Mutating a nanobody against the disulfide bond reductase DsbH

The starting design is a 126-residue nanobody that sits against bacterial DsbH mainly through its CDR3 loop. All structures and binding outcomes here come from computation, not from measurement.

Target sequence: MKTIISAIMMVMFSMGMNAQNRLENAKKEAMENKELILLSFSGSDWCIPCIKLHKNIIETEDFSKLRSDKIIVYINADFPRNKKNQLSSDIKKENASLADQYNPKGLFPYTLLLDSDGKVVKKWEGLPSENALAFSKEIRDLQQQQTR

Starting nanobody: DVQLVESGGGLVQAGGSLRVSCAASGRTFSDFAMGWFRQAPGKEREFVAAIYWSGGSTYYADSVKGRFTISRDSAKNTVYLQMNSLKPEDTAVYYCAALLYGFRAWLRRPDEYDYWGQGTQVTVSS

Predicted complex (target, then binder):
């Protein structure tokens, strides 16, 4: 049993994971720690409802506790337009790839809750109607349902 | 910085063919999507076709599918739009545009493109 687990771990190690594959790293962490993945598509310097979502939910203590309590792994796929805010080429390419996979309509803000296999559990189009407490409680409830 | 220069516009009879070109310069384009848009007098700029420079994937507006072909020549840093079976409603100024690190949902949206050419007039007579 442990020899088979060790062989699987060695095979996964040799598959050439890189530091810029945030989704694959998030899936690994989610599987190990029974977390969900919150994937956010935002325009941090041009999308007014994205800026509101960030201020009213993401920056709150209620949301921060989801991360510190290991309820979610958070990925922000940001698409800034100002030259001073430009992301590295690798991150830009990864964000575009995530958007092709998960945001085919190009909605902003667009927020997805994924399971450890990357399957969509829930999605929010636009600014969520929930406040930070209700938003966070819903995610906790979904995490308990998915890991039972 | 990035310059896009269209050429090849002109007057053509309905049913005819025309090829417009977009010479791109100023940087490496491998991470760009290149688009053709058109604007008739009094109308908004509309999507015609796009191509990812890397991989060569192409996308078309429904109104031009089967009649227009977008392509690129990496050696010449040039994007082409071959327009066949032209109709009077194809009359417009045709614009080349470039989009860095775009994704498919943005290819059809003129407001998402980073760089634009000055345009070339295509006139299709009946």
């Amino acid at each position: 049993m442990k020899t088979i687990i060790s062989a699987i771990m060695m095979v996964m190690f040799s598959m050439g994971m890189n530091a810029q594959n945030r989704l694959e790293n998030a899936k690994k962490e989610a599987m190990e720690n029974k977390e969900l993945i919150l994937l956010s598509f935002s325009g941090s310097d041009w999308c007014i409802p994205c800026i509101k979502l960030h201020k009213n939910i993401i920056e709150t203590e209620d949301f921060s506790k989801l991360r510190s309590d290991k309820i979610i792994v958070y990925i922000n796929a940001d698409f800034p337009r100002n030259k001073k805010n430009q992301l590295s080429s690798d991150i830009k390419k990864e964000n575009a790839s995530l958007a092709d996979q998960y945001n085919p309509k190009g909605l902003f803000p667009y927020t997805l809750l994924l399971d450890s296999d990357g399957k969509v559990v829930k999605k929010w189009e636009g600014l969520p109607s929930e406040n930070a407490l209700a938003f966070s409680k819903e995610i906790r409830d979904l995490q308990q349902q998915q890991t039972r | 910085d990035v310059q896009l220069v269209e050429s090849g516009g002109g007057l053509v009879q309905a049913g005819g063919s025309l090829r417009v070109s977009c010479a791109a310069s100023g940087r490496t384009f491998s991470d760009f999507a290149m688009g053709w848009f058109r604007q008739a007098p009094g109308k908004e700029r509309e999507f015609v076709a796009a191509i990812y420079w890397s991989g060569g994937s192409t996308y078309y507006a429904d109104s031009v599918k089967g009649r227009f072909t977008i392509s690129r020549d990496s050696a010449k840093n040039t994007v082409y739009l071959q327009m066949n079976s032209l109709k009077p409603e194809d009359t417009a100024v045709y614009y080349c545009a470039a989009l860095l690190y775009g994704f498919r949902a943005w290819l059809r949206r003129p407001d998402e493109y980073d760089y634009w050419g000055q345009g070339t007039q295509v006139t299709v007579s009946s």

Residues are numbered sequentially along each chain, not by an antibody scheme. The binder's Phe103 rests against target Phe79, Ala96, Ala99, Gly106 and Phe108, and its Trp106 shares the same phenylalanines. Binder Tyr101 lies along a target helix, while binder Ala105 touches target Lys105. Around these, the binder's Asp31, Arg104 and Glu112 form salt bridges with the target's Lys93, Asp100 and Arg81, respectively. Each step mutates the incumbent, the best design so far.

What happens when A105Y puts an aromatic ring in place of a methyl group? The mutation is predicted to weaken binding. The alanine lies against target Lys105, whereas the tyrosine variant cannot be placed with confidence. There may be too little room beside this target loop for a ring.

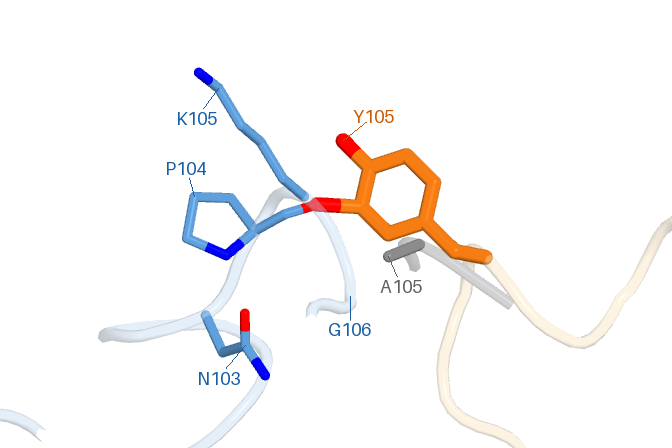
A105Y beside target Asn103, Pro104, Lys105 and Gly106, with the old side chain gray, the new one orange and the target's residues blue. Dashes in these pictures mark polar contacts in a single prediction; the discussion ignores those that don't recur across predictions.

How does F103R, which trades a ring for a long, positively charged side chain, fare? It ranks far worse. Phenylalanine covers the nonpolar patch around target Phe79, Ala99 and Phe108, and with arginine no reliable pose emerges. Burying a charge there probably costs hydration while returning little in packing.

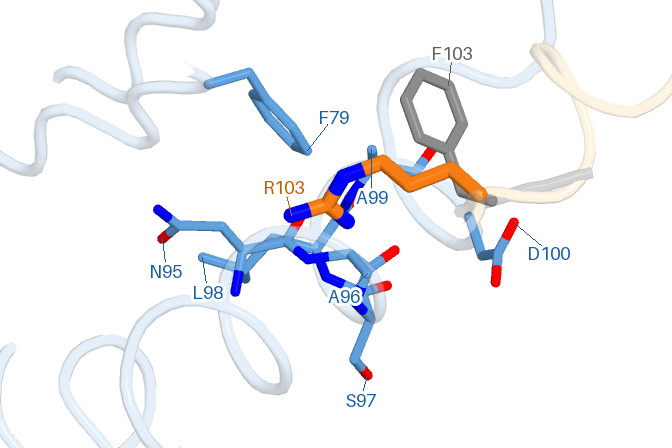
F103R laid onto the earlier pose, with target residues including Phe79, Ala96, Ala99 and Asp100.

What does lysine do at the same position, in F103K? Predicted affinity is much lower than the incumbent's. The phenylalanine's fit against the patch gives way to an uncertain binding arrangement. Although the acidic target Asp100 is nearby, it apparently cannot make a positive charge worthwhile here.

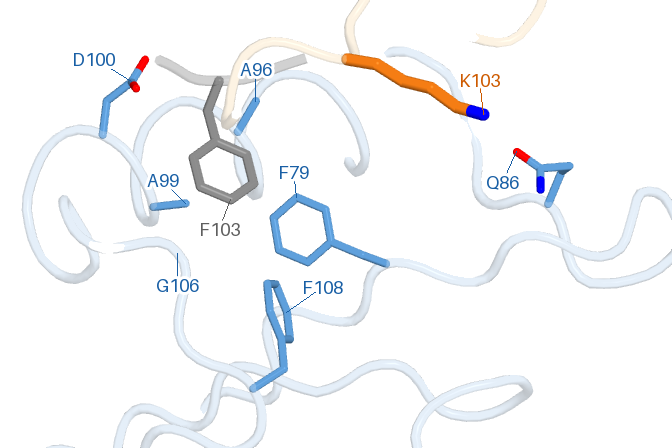
F103K laid onto the earlier pose, with target residues including Phe79, Ala99, Asp100 and Phe108.

What comes of adding a methyl group with G102A? This step is predicted to be neutral, and the incumbent stays. Glycine only grazes target Ala96, and alanine does little more, brushing Ala96 and Asp100. The position seems to have room for a side chain, though a methyl gains nothing.

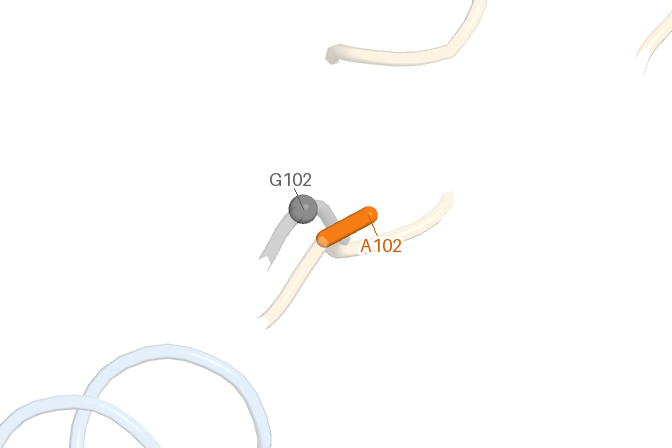
G102A, with no target residue close enough to be drawn.

How does the design respond to Y101D, which brings a short acid toward the target's lysines? The calculation disfavors it. Tyrosine hydrogen-bonds to target Ser89 and lies against Ser89, Lys92 and Lys93, while the aspartate variant has no dependable pose. Lysine offers a hydrocarbon stem as well as a charge, and a ring along that stem may be worth more than an opposite charge nearby.

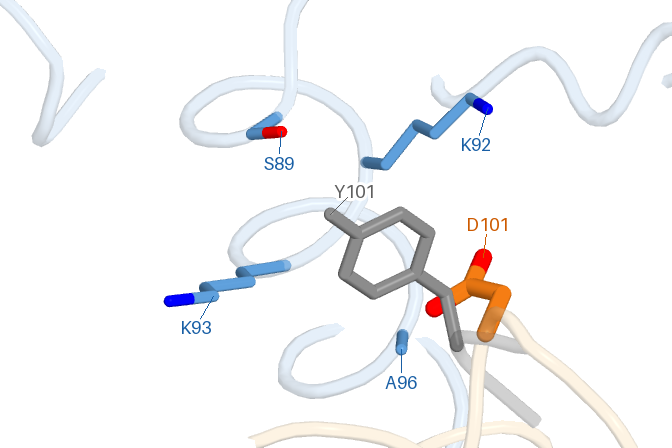
Y101D laid onto the earlier pose, with target Ser89, Lys92, Lys93 and Ala96.

What is the effect of a negative charge at binder position 103, through F103D? It is predicted to be deleterious. The ring that meets target Phe79 and Phe108 is gone, and the model cannot settle on a placement. The penalty is smaller than with arginine or lysine, but the patch appears to resist charge of either sign.

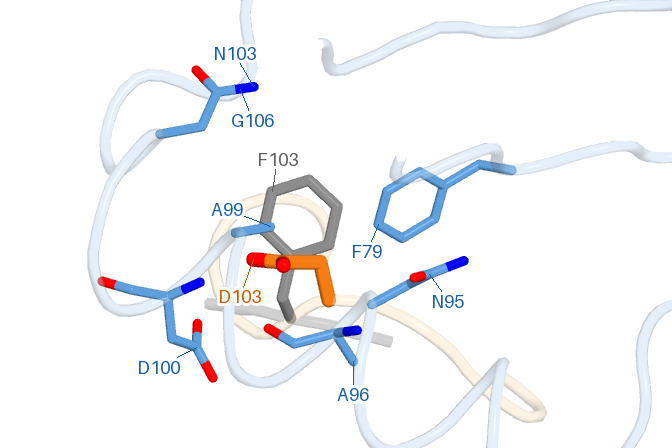
F103D laid onto the earlier pose, with target residues including Phe79, Ala96, Ala99 and Asp100.

Where does A105V, a modest increase in size, rank? It ranks worse than the incumbent. Alanine's contact with target Lys105 has no trustworthy counterpart, because the variant's pose is uncertain. Taken with the tyrosine result, this suggests that the position prefers a small residue, whether for space or for loop shape.

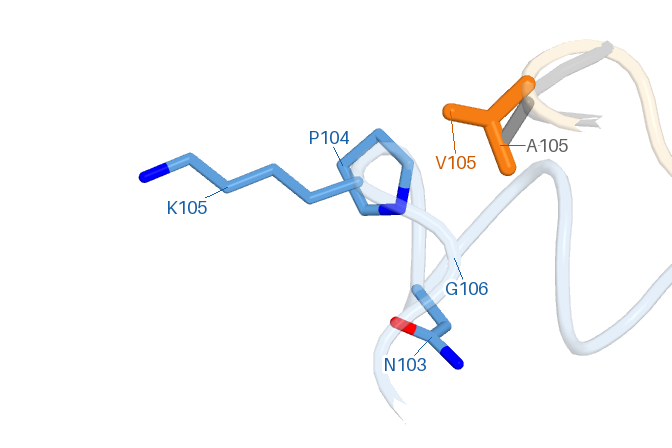
A105V laid onto the earlier pose, with target Asn103, Pro104, Lys105 and Gly106.

What follows when R104G removes a side chain altogether? Predicted affinity is lower. Arginine engages target Asp100 through a salt bridge, packing and hydrogen bonds involving the backbone, and the glycine variant cannot be positioned reliably. Glycine cannot pair charges, and its flexibility may also loosen the loop.

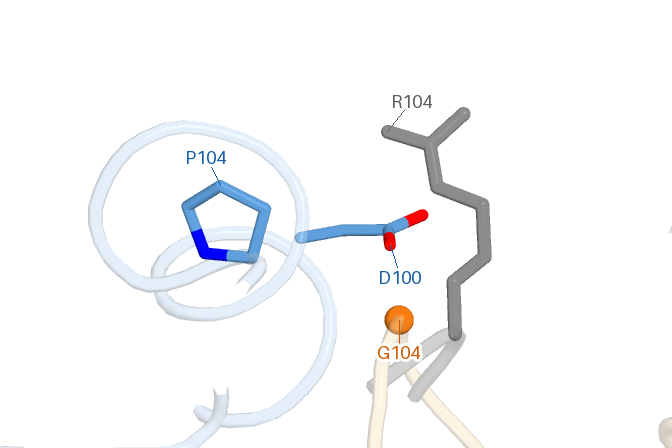
R104G with target Asp100 and Pro104.

And what does glycine do in L100G? It is predicted to strengthen binding, and the variant becomes the incumbent. Leucine hardly reaches target Lys92, whereas glycine hydrogen-bonds to it through the backbone. Binder Tyr101 gains packing against target Phe79 and binder Asp31 a hydrogen bond to target Ser89, although binder Ala105 leaves target Lys105. Shedding a little-used side chain may let the loop settle into a better position.

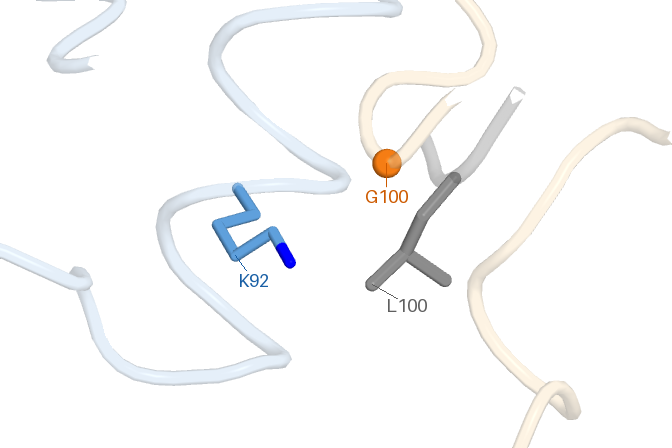
L100G with target Lys92.

With L100G carried forward, how does the aromatic swap W106Y turn out? The calculation strongly disfavors it. In this incumbent, the tryptophan spans target Trp46, Phe79 and Phe108, but the tyrosine variant yields no convincing pose. One possibility is that its hydroxyl sits poorly among these rings, though no new contacts are available to confirm that.

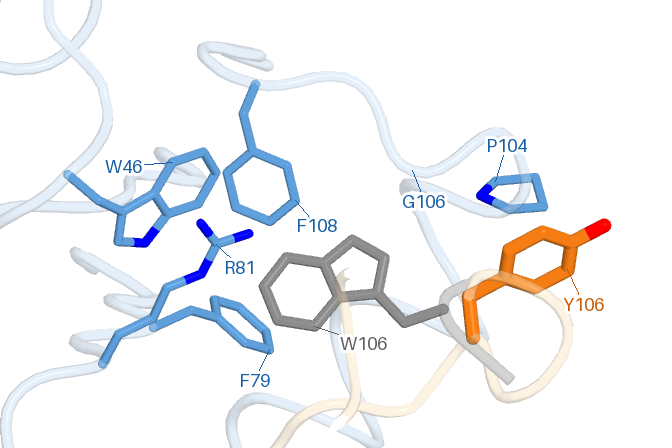
W106Y laid onto the earlier pose, with target residues including Trp46, Phe79, Arg81 and Phe108.

What does Y101D do in this new background? It ranks far worse. The tyrosine now leans on target Phe79 and Lys92 and hydrogen-bonds to the backbone of target Pro80, and aspartate again leaves the placement in doubt. The larger penalty may reflect the ring's new role against Phe79.

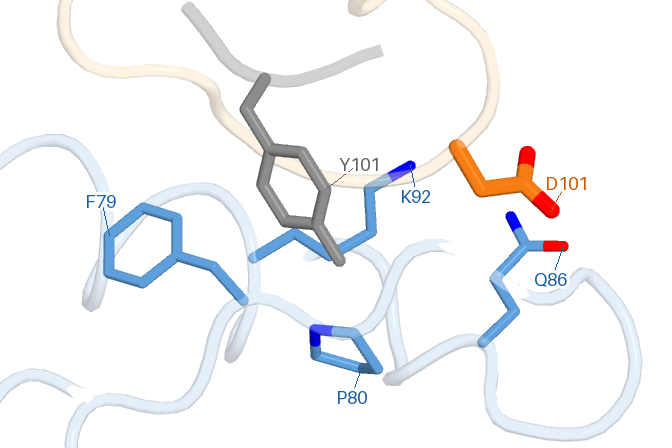
Y101D laid onto the earlier pose, with target Phe79, Pro80, Gln86 and Lys92.

What results from E112K, a charge reversal next to target Arg81? Predicted affinity is much higher, and the mutation joins L100G in the incumbent. Glutamate's salt bridge with Arg81 is replaced by a backbone hydrogen bond from the lysine, and binder Asp114 takes over the charge pairing. Binder Tyr101 also gains contact with target Leu87. In exchange, binder Asp31 loses its links to target Ser89 and Lys93, and binder Arg104 its packing against target Asp100. The benefit plausibly comes from the rearrangement around Arg81, since a positive charge would not itself attract an arginine.

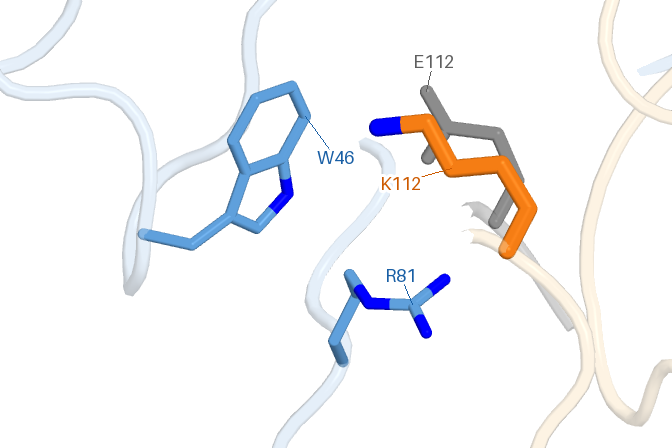
E112K with target Trp46 and Arg81.

How does F103I, nonpolar but branched, compare with this incumbent? It is predicted to weaken binding. Isoleucine keeps contact with target Phe79, Ala99, Gly106 and Phe108 but misses Ala96, and binder Trp106 comes away from target Phe79. Binder Arg104 swaps its backbone hydrogen bond to target Asp100 for a salt bridge. Shape seems to matter here along with hydrophobicity.

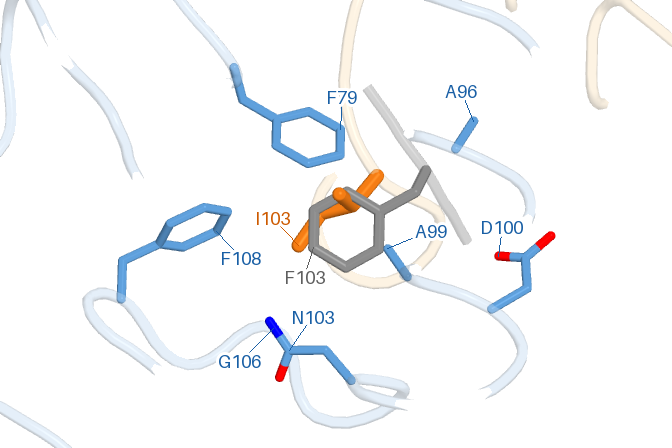
F103I with target residues including Phe79, Ala96, Ala99 and Phe108.

What happens when G102E introduces an acidic side chain? The step is predicted to be beneficial and is carried forward. Glycine skims target Phe79 and Ala96, and glutamate only skims Lys93, Ala96 and Asp100, so direct contacts do not explain the gain. Elsewhere, binder Asp31 gains packing against target Ser89 and Lys93, and binder Arg27 nears the like-charged target Lys92. Binder Tyr101 loses contacts with target Asp78, Leu87 and Asn95. A shift in how the nanobody sits may be responsible.

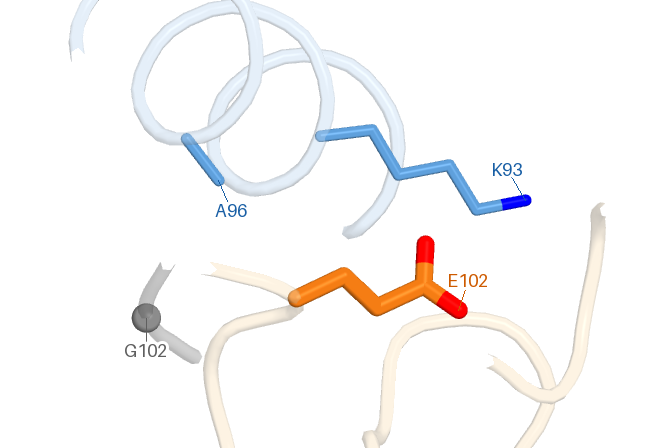
G102E with target Lys93 and Ala96, the old binder laid onto the new pose.

What is the outcome of W106L, which exchanges an aromatic side chain for an aliphatic one? It ranks about the same and is not kept. Tryptophan lies against target Trp46, Phe79, Arg81 and Phe108, while leucine makes only glancing contact with Gly106 and Phe108. Binder Arg27, Phe103 and Ala105 gain contacts with target Gln86, Asn103 and Lys105, respectively. These may offset both the missing ring and other losses, including the hydrogen bond from binder Tyr52 to target Asp100.

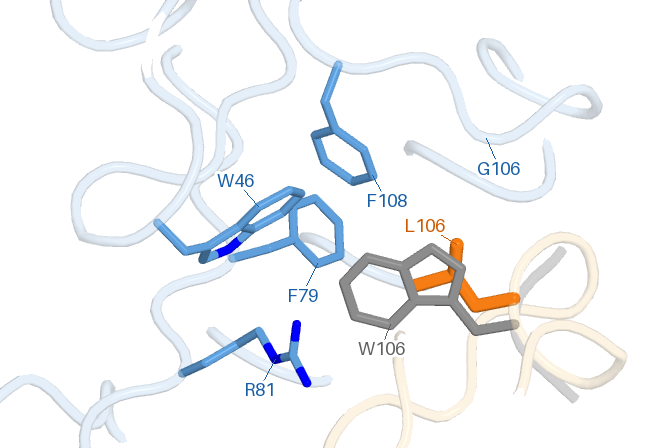
W106L with target Trp46, Phe79, Arg81, Gly106 and Phe108.

How does the flexible, nonpolar side chain of F103M fare? It is predicted to be neutral, leaving the incumbent in place. Phenylalanine here contacts target Phe79, Ala99, Gly106 and Phe108, whereas methionine meets Phe79 and Ala96, and binder Trp106 loses its packing against Phe79. The contacts alone do not explain the tie, though an unbranched chain may adapt to the patch more easily than isoleucine does.

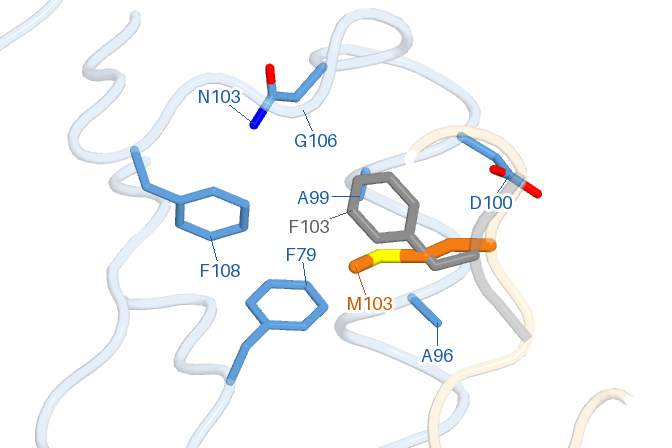
F103M with target residues including Phe79, Ala96, Ala99 and Phe108.

The best design overall is L100G+G102E+E112K, which ranks far better than the start and has a confidently predicted interface.

Final nanobody: DVQLVESGGGLVQAGGSLRVSCAASGRTFSDFAMGWFRQAPGKEREFVAAIYWSGGSTYYADSVKGRFTISRDSAKNTVYLQMNSLKPEDTAVYYCAALGYEFRAWLRRPDKYDYWGQGTQVTVSS

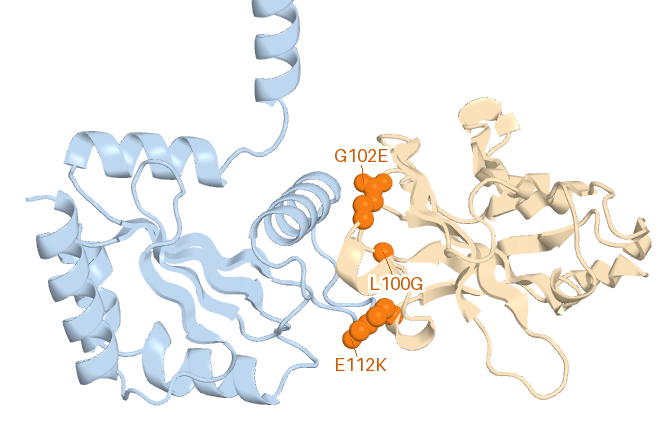
The whole final complex, with the target pale blue, the binder pale orange and the side chains that differ from the start as orange spheres.

Against DsbH, the predictions favor a nonpolar core built around target Phe79. Binder position 103 does best with phenylalanine or methionine. Position 101 favors tyrosine, which lies against target Phe79 and Lys92 and hydrogen-bonds to the backbone of Pro80. Tryptophan at binder position 106 extends the core to target Trp46, although leucine ties with it in the final background, so a ring may not be essential there.

Around that core, the calculation favors a binder with glycine at 100 and lysine at 112, whose backbones bond to target Lys92 and Arg81. It also favors arginine at 104 facing target Asp100, a small alanine at 105 and, for less clear reasons, glutamate at 102. The predictions argue against a charge or isoleucine at binder position 103, aspartate at 101, glycine at 104, added bulk at 105 and tyrosine at 106.